The binder covered a stretch of β-strands and an adjoining loop on phenylacetic acid degradation protein PaaD from the TACK group of archaea. This surface mixed leucines with small polar side chains, charged residues and accessible backbone groups. All structures and binding effects described here were computed, not measured experimentally.

Target sequence: MSGDGELKRLFDKFSQDPYCRLLGIRLLELKRGYSKVALRVTEDMLNFHGVAHGGLILSVADAAFAAASNSHNRVAIALNININYRRPVRAGEELVAEAFEESLGRTTALYRVVVRDSAGNVVAICEGLAYRRDEPVVS

Starting binder: SFRKEFFEKISTKTLEILLPPFIDDLEENEEEYEKSGGSDKDKYKKNADNYSRLIYIVRKILKKRAQ

Folding the sequences together gives this model.
Amino acid sequence: MSGDGELKRLFDKFSQDPYCRLLGIRLLELKRGYSKVALRVTEDMLNFHGVAHGGLILSVADAAFAAASNSHNRVAIALNININYRRPVRAGEELVAEAFEESLGRTTALYRVVVRDSAGNVVAICEGLAYRRDEPVVS
Amino acid sequence: SFRKEFFEKISTKTLEILLPPFIDDLEENEEEYEKSGGSDKDKYKKNADNYSRLIYIVRKILKKRAQ
Repeated sequence: MSGDGELKRLFDKFSQDPYCRLLGIRLLELKRGYSKVALRVTEDMLNFHGVAHGGLILSVADAAFAAASNSHNRVAIALNININYRRPVRAGEELVAEAFEESLGRTTALYRVVVRDSAGNVVAICEGLAYRRDEPVVS
Repeated sequence: SFRKEFFEKISTKTLEILLPPFIDDLEENEEEYEKSGGSDKDKYKKNADNYSRLIYIVRKILKKRAQ
């Protein structure tokens, strides 16, 4: 069974994530330990100040983290996530989150997520600790 | 660093639970480093260095909290 076919099945499974579909988060790229997702900010995603809700930005970063951490076809669950917000975002803007694997062990894994706007400015930086199980994500 | 701040917000009990799997993951990457060649060596070395740093940070926090 080639790793290329497994990654395709993982990509398809993550593309069907109900929460990502609800928000309009799209998986653009998936490799072992790496993911890229995008979301267009809508008027319904703003806070009282008229900028993207911090929870929305975190959701985009979390989607990238989830896809990357599960990209080895072992179930990985989030134990802890932090985020540092750097720049406000307005409706109509495109957010792109990239997750990078910083360390991979048998039981744990560490990821860094960078969220950028369409101009390439850093919107947020997220860090995630995943706990790895022995179960496959896809059969 | 962000790793220190991250772990400082975690309870003592949780840090104690995380330490054994961090040590196991360090040891596994060190073993794979010794067995590997070429570009895989760099990957295992990086992973091992990262787990070594995590263990150091967690131990330092636990030691500080015990005082």

The binder had 67 residues, so every higher number below belongs to the target. In the starting model, its first helix lay over target N80, N82, E102, E127 and L129. The second ran from L129 to the G105–T107 loop, and the third met E102–G105, T108 and L110. Each mutant was made from the running best, initially this design, and compared with it.

Y51→Q was predicted to impair binding. The tyrosine, on the third helix, had rested against target S103, L104 and G105 and hydrogen-bonded to the G105 backbone and to T108. The mutant could not be placed reliably on the target. Glutamine can form hydrogen bonds, but probably could not replace a rigid ring that both covered the surface and positioned a hydroxyl.

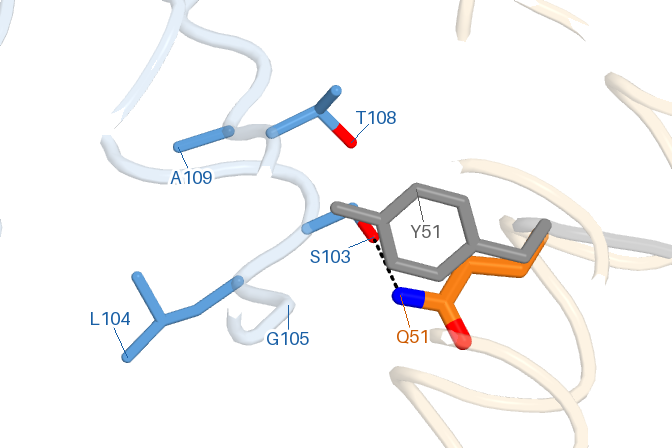
Y51→Q beside target S103, L104, G105, T108 and A109, with the old side chain gray, the new one orange and the target's residues blue. Here and below, any dashes link polar atoms that lie close in one sampled model; the text counts only contacts that most of the models share.

With F6→N/Y51→S, predicted binding was weaker, and the binder's position was uncertain. F6, on the first helix, had lain over target N80, N82 and L129. Both swaps replaced a contacting ring with a small polar group, and their effects could not be separated.

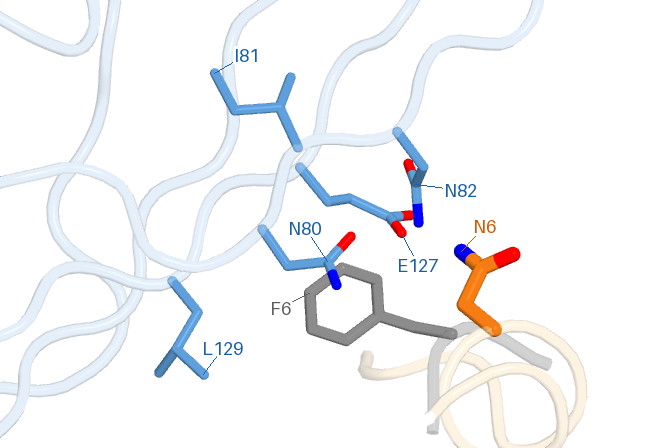
F6→N, laid onto the earlier design's pose, near target N80, I81, N82, E127 and L129.

P21→M made the modelled interaction stronger and gave a new running best. Proline, in the second helix, had touched only target T107, whereas methionine also reached T108 and Y131. The longer, flexible side chain plausibly added nonpolar packing, and removing a proline may also have steadied the helix.

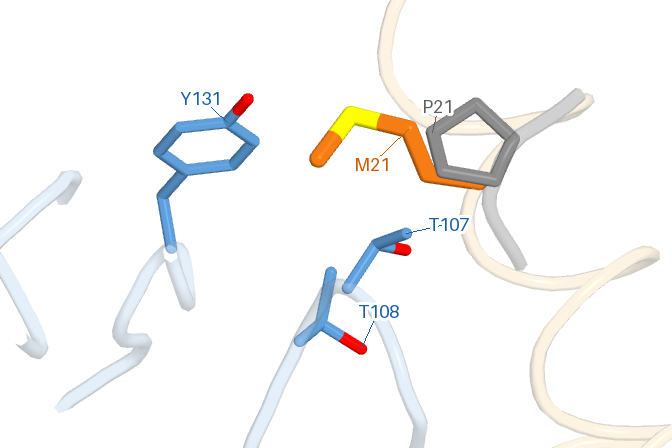
P21→M with target T107, T108 and Y131.

For F2→N/D25→H, predicted binding was much weaker, with no dependable arrangement of the two chains. F2 had leaned on target E127. D25, on the second helix, had hydrogen-bonded to the backbone of R106, T107 and T108 and to both threonine side chains. A compact carboxylate suits such a cluster of donors better than a histidine ring, which offered a likely explanation, although neither swap was tested alone.

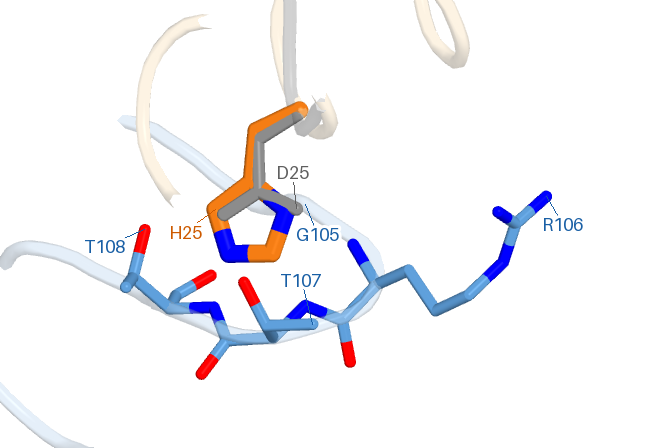
D25→H, laid onto the earlier design's pose, at target G105, R106, T107 and T108.

F22→T was predicted to impair binding severely. The phenylalanine had extended from the second helix onto target T108 and L129, and without it the model found no convincing placement. Threonine was probably too short and polar to cover this patch.

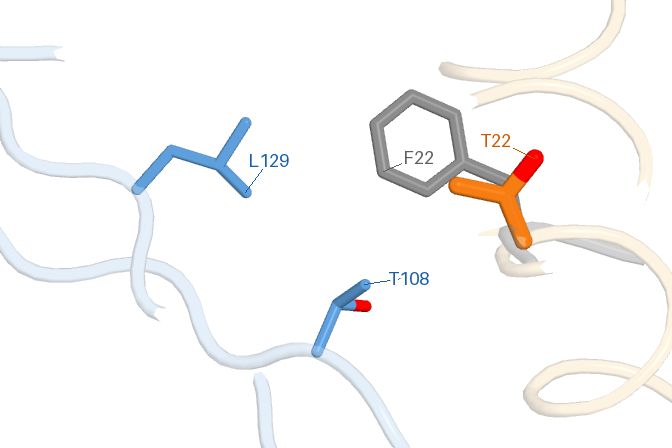
F22→T with target T108 and L129.

The modelled interaction also got much weaker with N50→A/Y51→S, and the binder's location was again unresolved. Alanine could not reproduce the hydrogen bond from N50 to the backbone of target E102, and serine lacked the reach of Y51. The result fitted a need for tyrosine at 51, though the swap at 50 may have contributed.

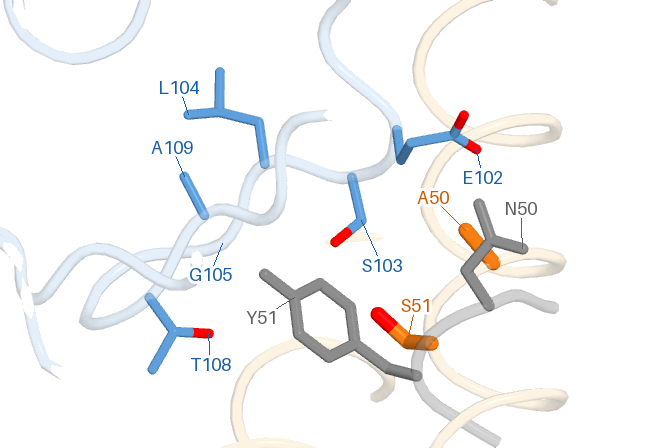
N50→A/Y51→S near target E102, S103, L104, G105, T108 and A109.

L18→Y was predicted to improve binding and was carried forward. Leucine, on the second helix, had contacted only target L129. Tyrosine kept that contact, extended to L79 and hydrogen-bonded to N80. A ring with a polar tip appeared to suit a site where two leucines bordered polar groups.

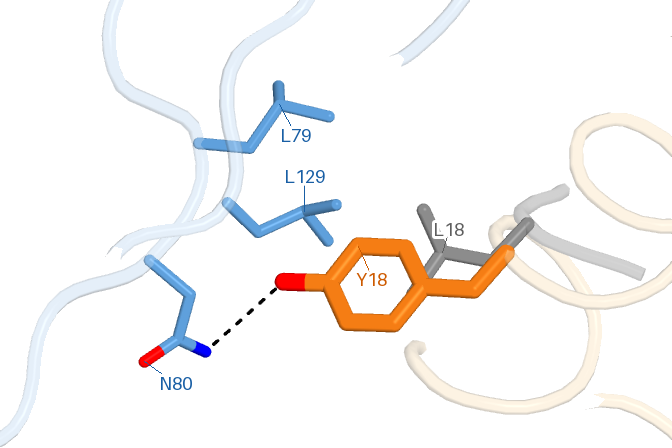
L18→Y with target L79, N80 and L129.

F2→Y/E28→L left predicted binding much weaker. In the running best, F2 lay against target N84, I125 and E127. Tyrosine retained only I125 of these, while adding a hydrogen bond to R86. At 28, leucine still touched target R106 as glutamate had, but offered no negative charge beside the arginine. Either the altered ring contacts or the missing charge could have been responsible.

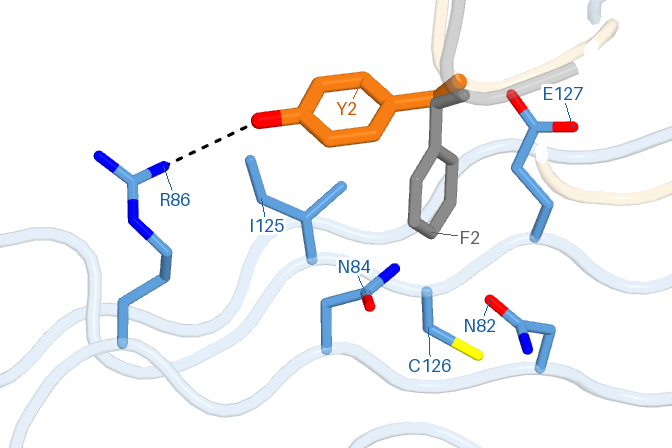
F2→Y among target N82, N84, R86, I125, C126 and E127.

After N47→L, the modelled interaction got far weaker. The asparagine, on the third helix, had sat against target L104 and hydrogen-bonded to its backbone. Leucine only grazed L104, and binder N29 lost its own bond to that backbone. What mattered here thus seemed to be the target leucine's polar backbone more than its hydrophobic side chain.

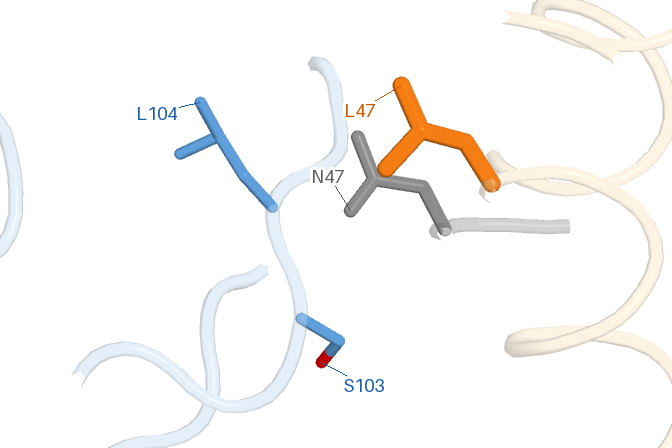
N47→L beside target S103 and L104.

Predicted binding was stronger for S1→R/F6→Q, which became the running best. Serine had made no lasting contact, whereas R1 hydrogen-bonded through its backbone to target E102 and E127. Q6 replaced the ring's packing on N80 and N82 with hydrogen bonds to N82 and E127, while still lying against N82. Elsewhere, binder F2 reached L129, the N47 backbone bonded to S103, and Y18 exchanged its bond to N80 for one to the L79 backbone. Glutamine plausibly matched this polar patch, but the gain belonged to the pair.

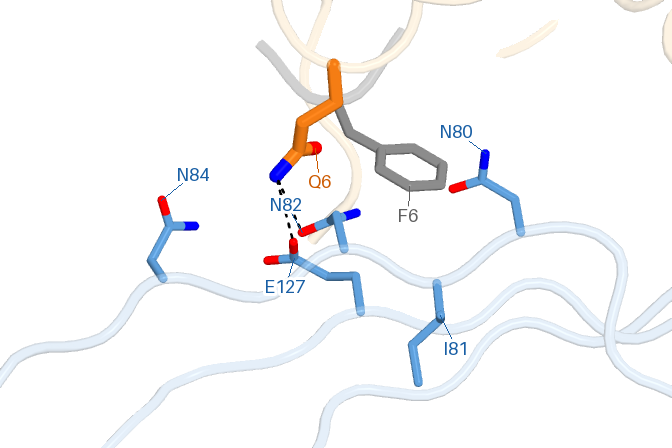
F6→Q with target N80, I81, N82, N84 and E127.

K46→V left predicted binding essentially unchanged and was not kept. Both side chains on the third helix made only marginal contact with target E102, suggesting that the lysine's charge had contributed little.

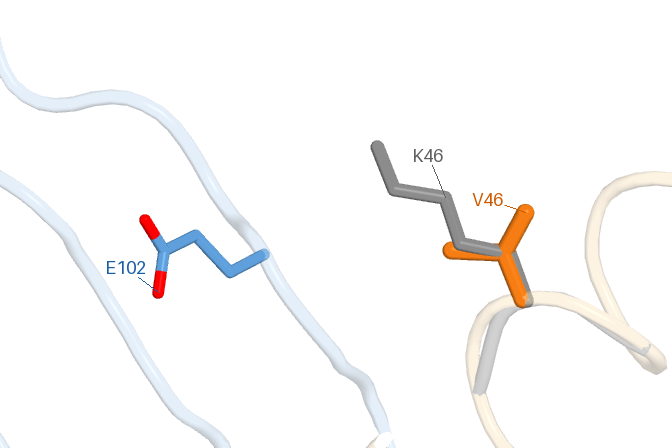
K46→V near target E102.

I10→N/Y18→W was predicted to impair binding. Position 10, in a binder loop, only brushed target N80 with either residue. Tryptophan at 18 covered L79, N80 and L129 but lacked the tyrosine's hydrogen bond to the L79 backbone. Extra ring area may not have compensated for that bond, although an effect of the loop swap could not be excluded.

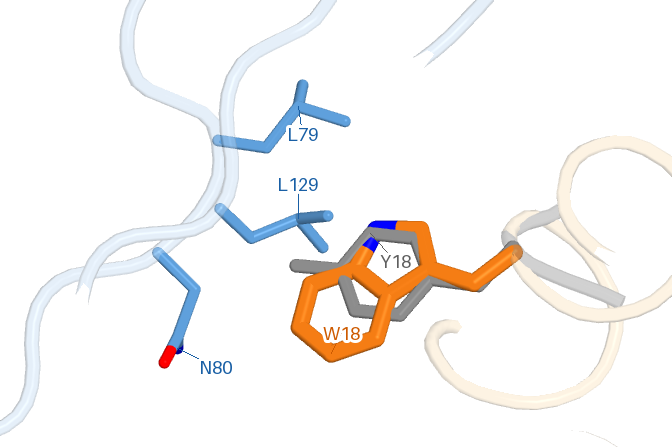
Y18→W with target L79, N80 and L129.

With F2→H/L54→Y, the modelled interaction got stronger, and both swaps entered the running best. Histidine gave up the phenylalanine's contacts with target L110, G128 and L129, but stayed against E127 and hydrogen-bonded to it. On the third helix, Y54 preserved the leucine's contact with L110, added packing on S103 and bonded to E102 and S103. Binder R3 gained a salt bridge to E102, contact with L110 and a bond to the Y111 backbone. These additions apparently outweighed the loss of earlier bonds from R1 to E127 and from Q6 to N82 and E127.

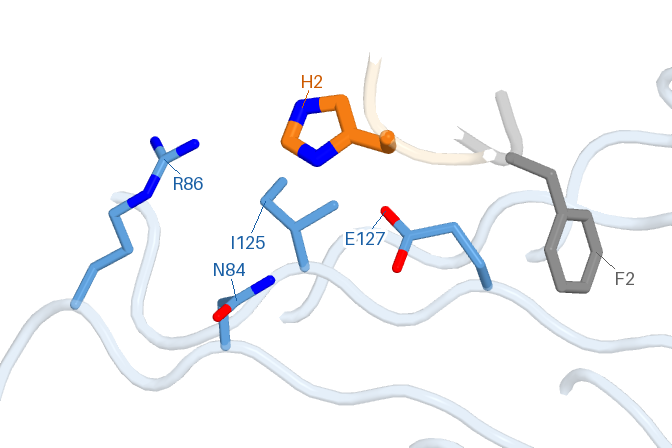
F2→H, with the old binder laid onto the new pose, near target N84, R86, I125 and E127.

E5→D/N50→T made predicted binding much weaker. Both swaps shortened the reach of a polar group. On the first helix, aspartate lost the hydrogen bond from E5 to target N84. Threonine touched S103 but lacked the bonds from N50 to that residue and the E102 backbone. Binder H2 also left E127 and R3 left L110, which a new R3–E127 salt bridge and an N47–S103 bond evidently did not offset.

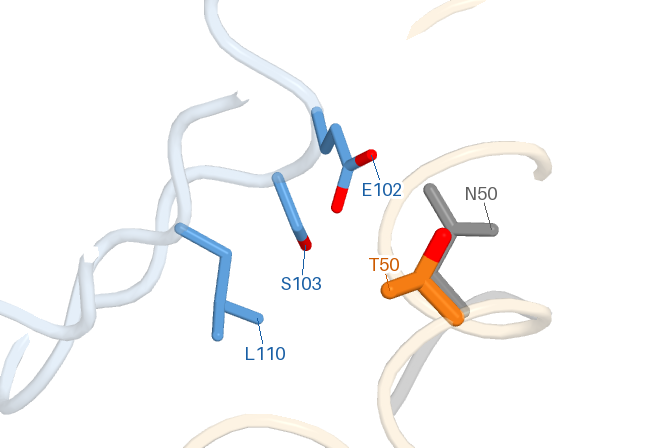
N50→T with target E102, S103 and L110.

For E5→F/N47→D, predicted binding was weaker. Phenylalanine made no persistent target contact in place of the bond to N84, and the H2–E127 and R3–L110 contacts again disappeared. Aspartate preserved both the packing on target L104 and the bond to its backbone. The contacts therefore pointed toward position 5, without ruling out a cost from the new charge at 47.

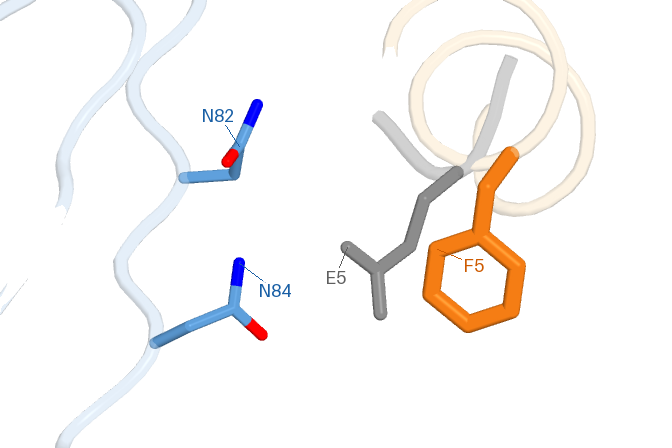
E5→F near target N82 and N84.

Y54→F, which removed a single hydroxyl, was predicted to impair binding greatly. The ring still lay on target S103 and L110, but its hydrogen bonds to E102 and S103 were gone. Binder R3 shifted its salt bridge from E102 to E127 and released the Y111 backbone, while H2 no longer packed on E127. The hydroxyl thus appeared to organize a polar network involving both the first and third helices.

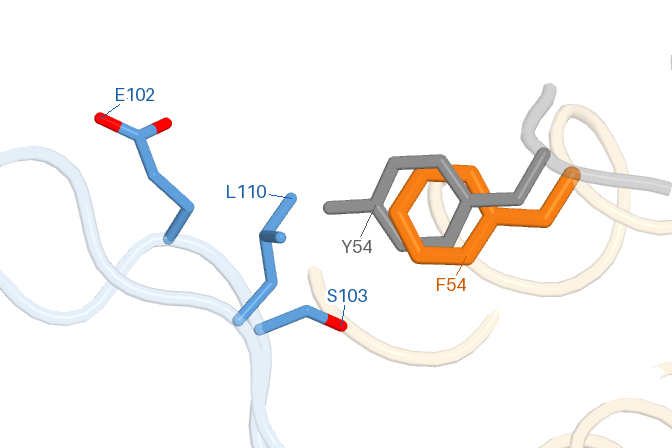
Y54→F with target E102, S103 and L110.

The best design overall carried S1→R/F2→H/F6→Q/L18→Y/P21→M/L54→Y. Its predicted binding was much stronger than that of the starting design, and its interface was modelled with confidence.

Final binder: RHRKEQFEKISTKTLEIYLPMFIDDLEENEEEYEKSGGSDKDKYKKNADNYSRYIYIVRKILKKRAQ

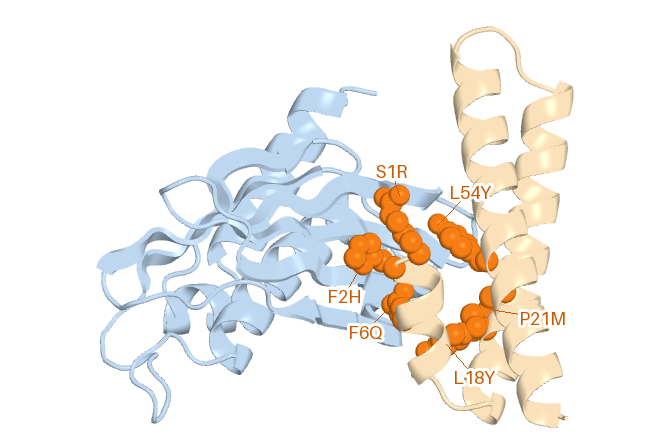
The whole final complex, with the target pale blue, the binder pale orange and side chains that differ from the start as orange spheres.

The predictions favored substantial nonpolar contact along the binder's second helix: tyrosine at 18 over target L79 and L129, methionine at 21 reaching Y131, and phenylalanine at 22 on T108 and L129. Along target E102–T108, they favored well-placed hydrogen-bonding groups, many directed at backbone. Y51, N47 and the Y54 hydroxyl had support from single swaps, whereas the evidence for D25 and N50 came from paired ones. On the first helix, the preferred side chains were polar, with H2 at target E127, R3 at E102, E5 at N84 and Q6 at N80 and E127, although none was tested alone. Position 46 tolerated a change to valine. The swaps to avoid were those that shrank the rings at 22 or 51, put a hydrophobic side chain at 47, or removed the hydroxyl at 54.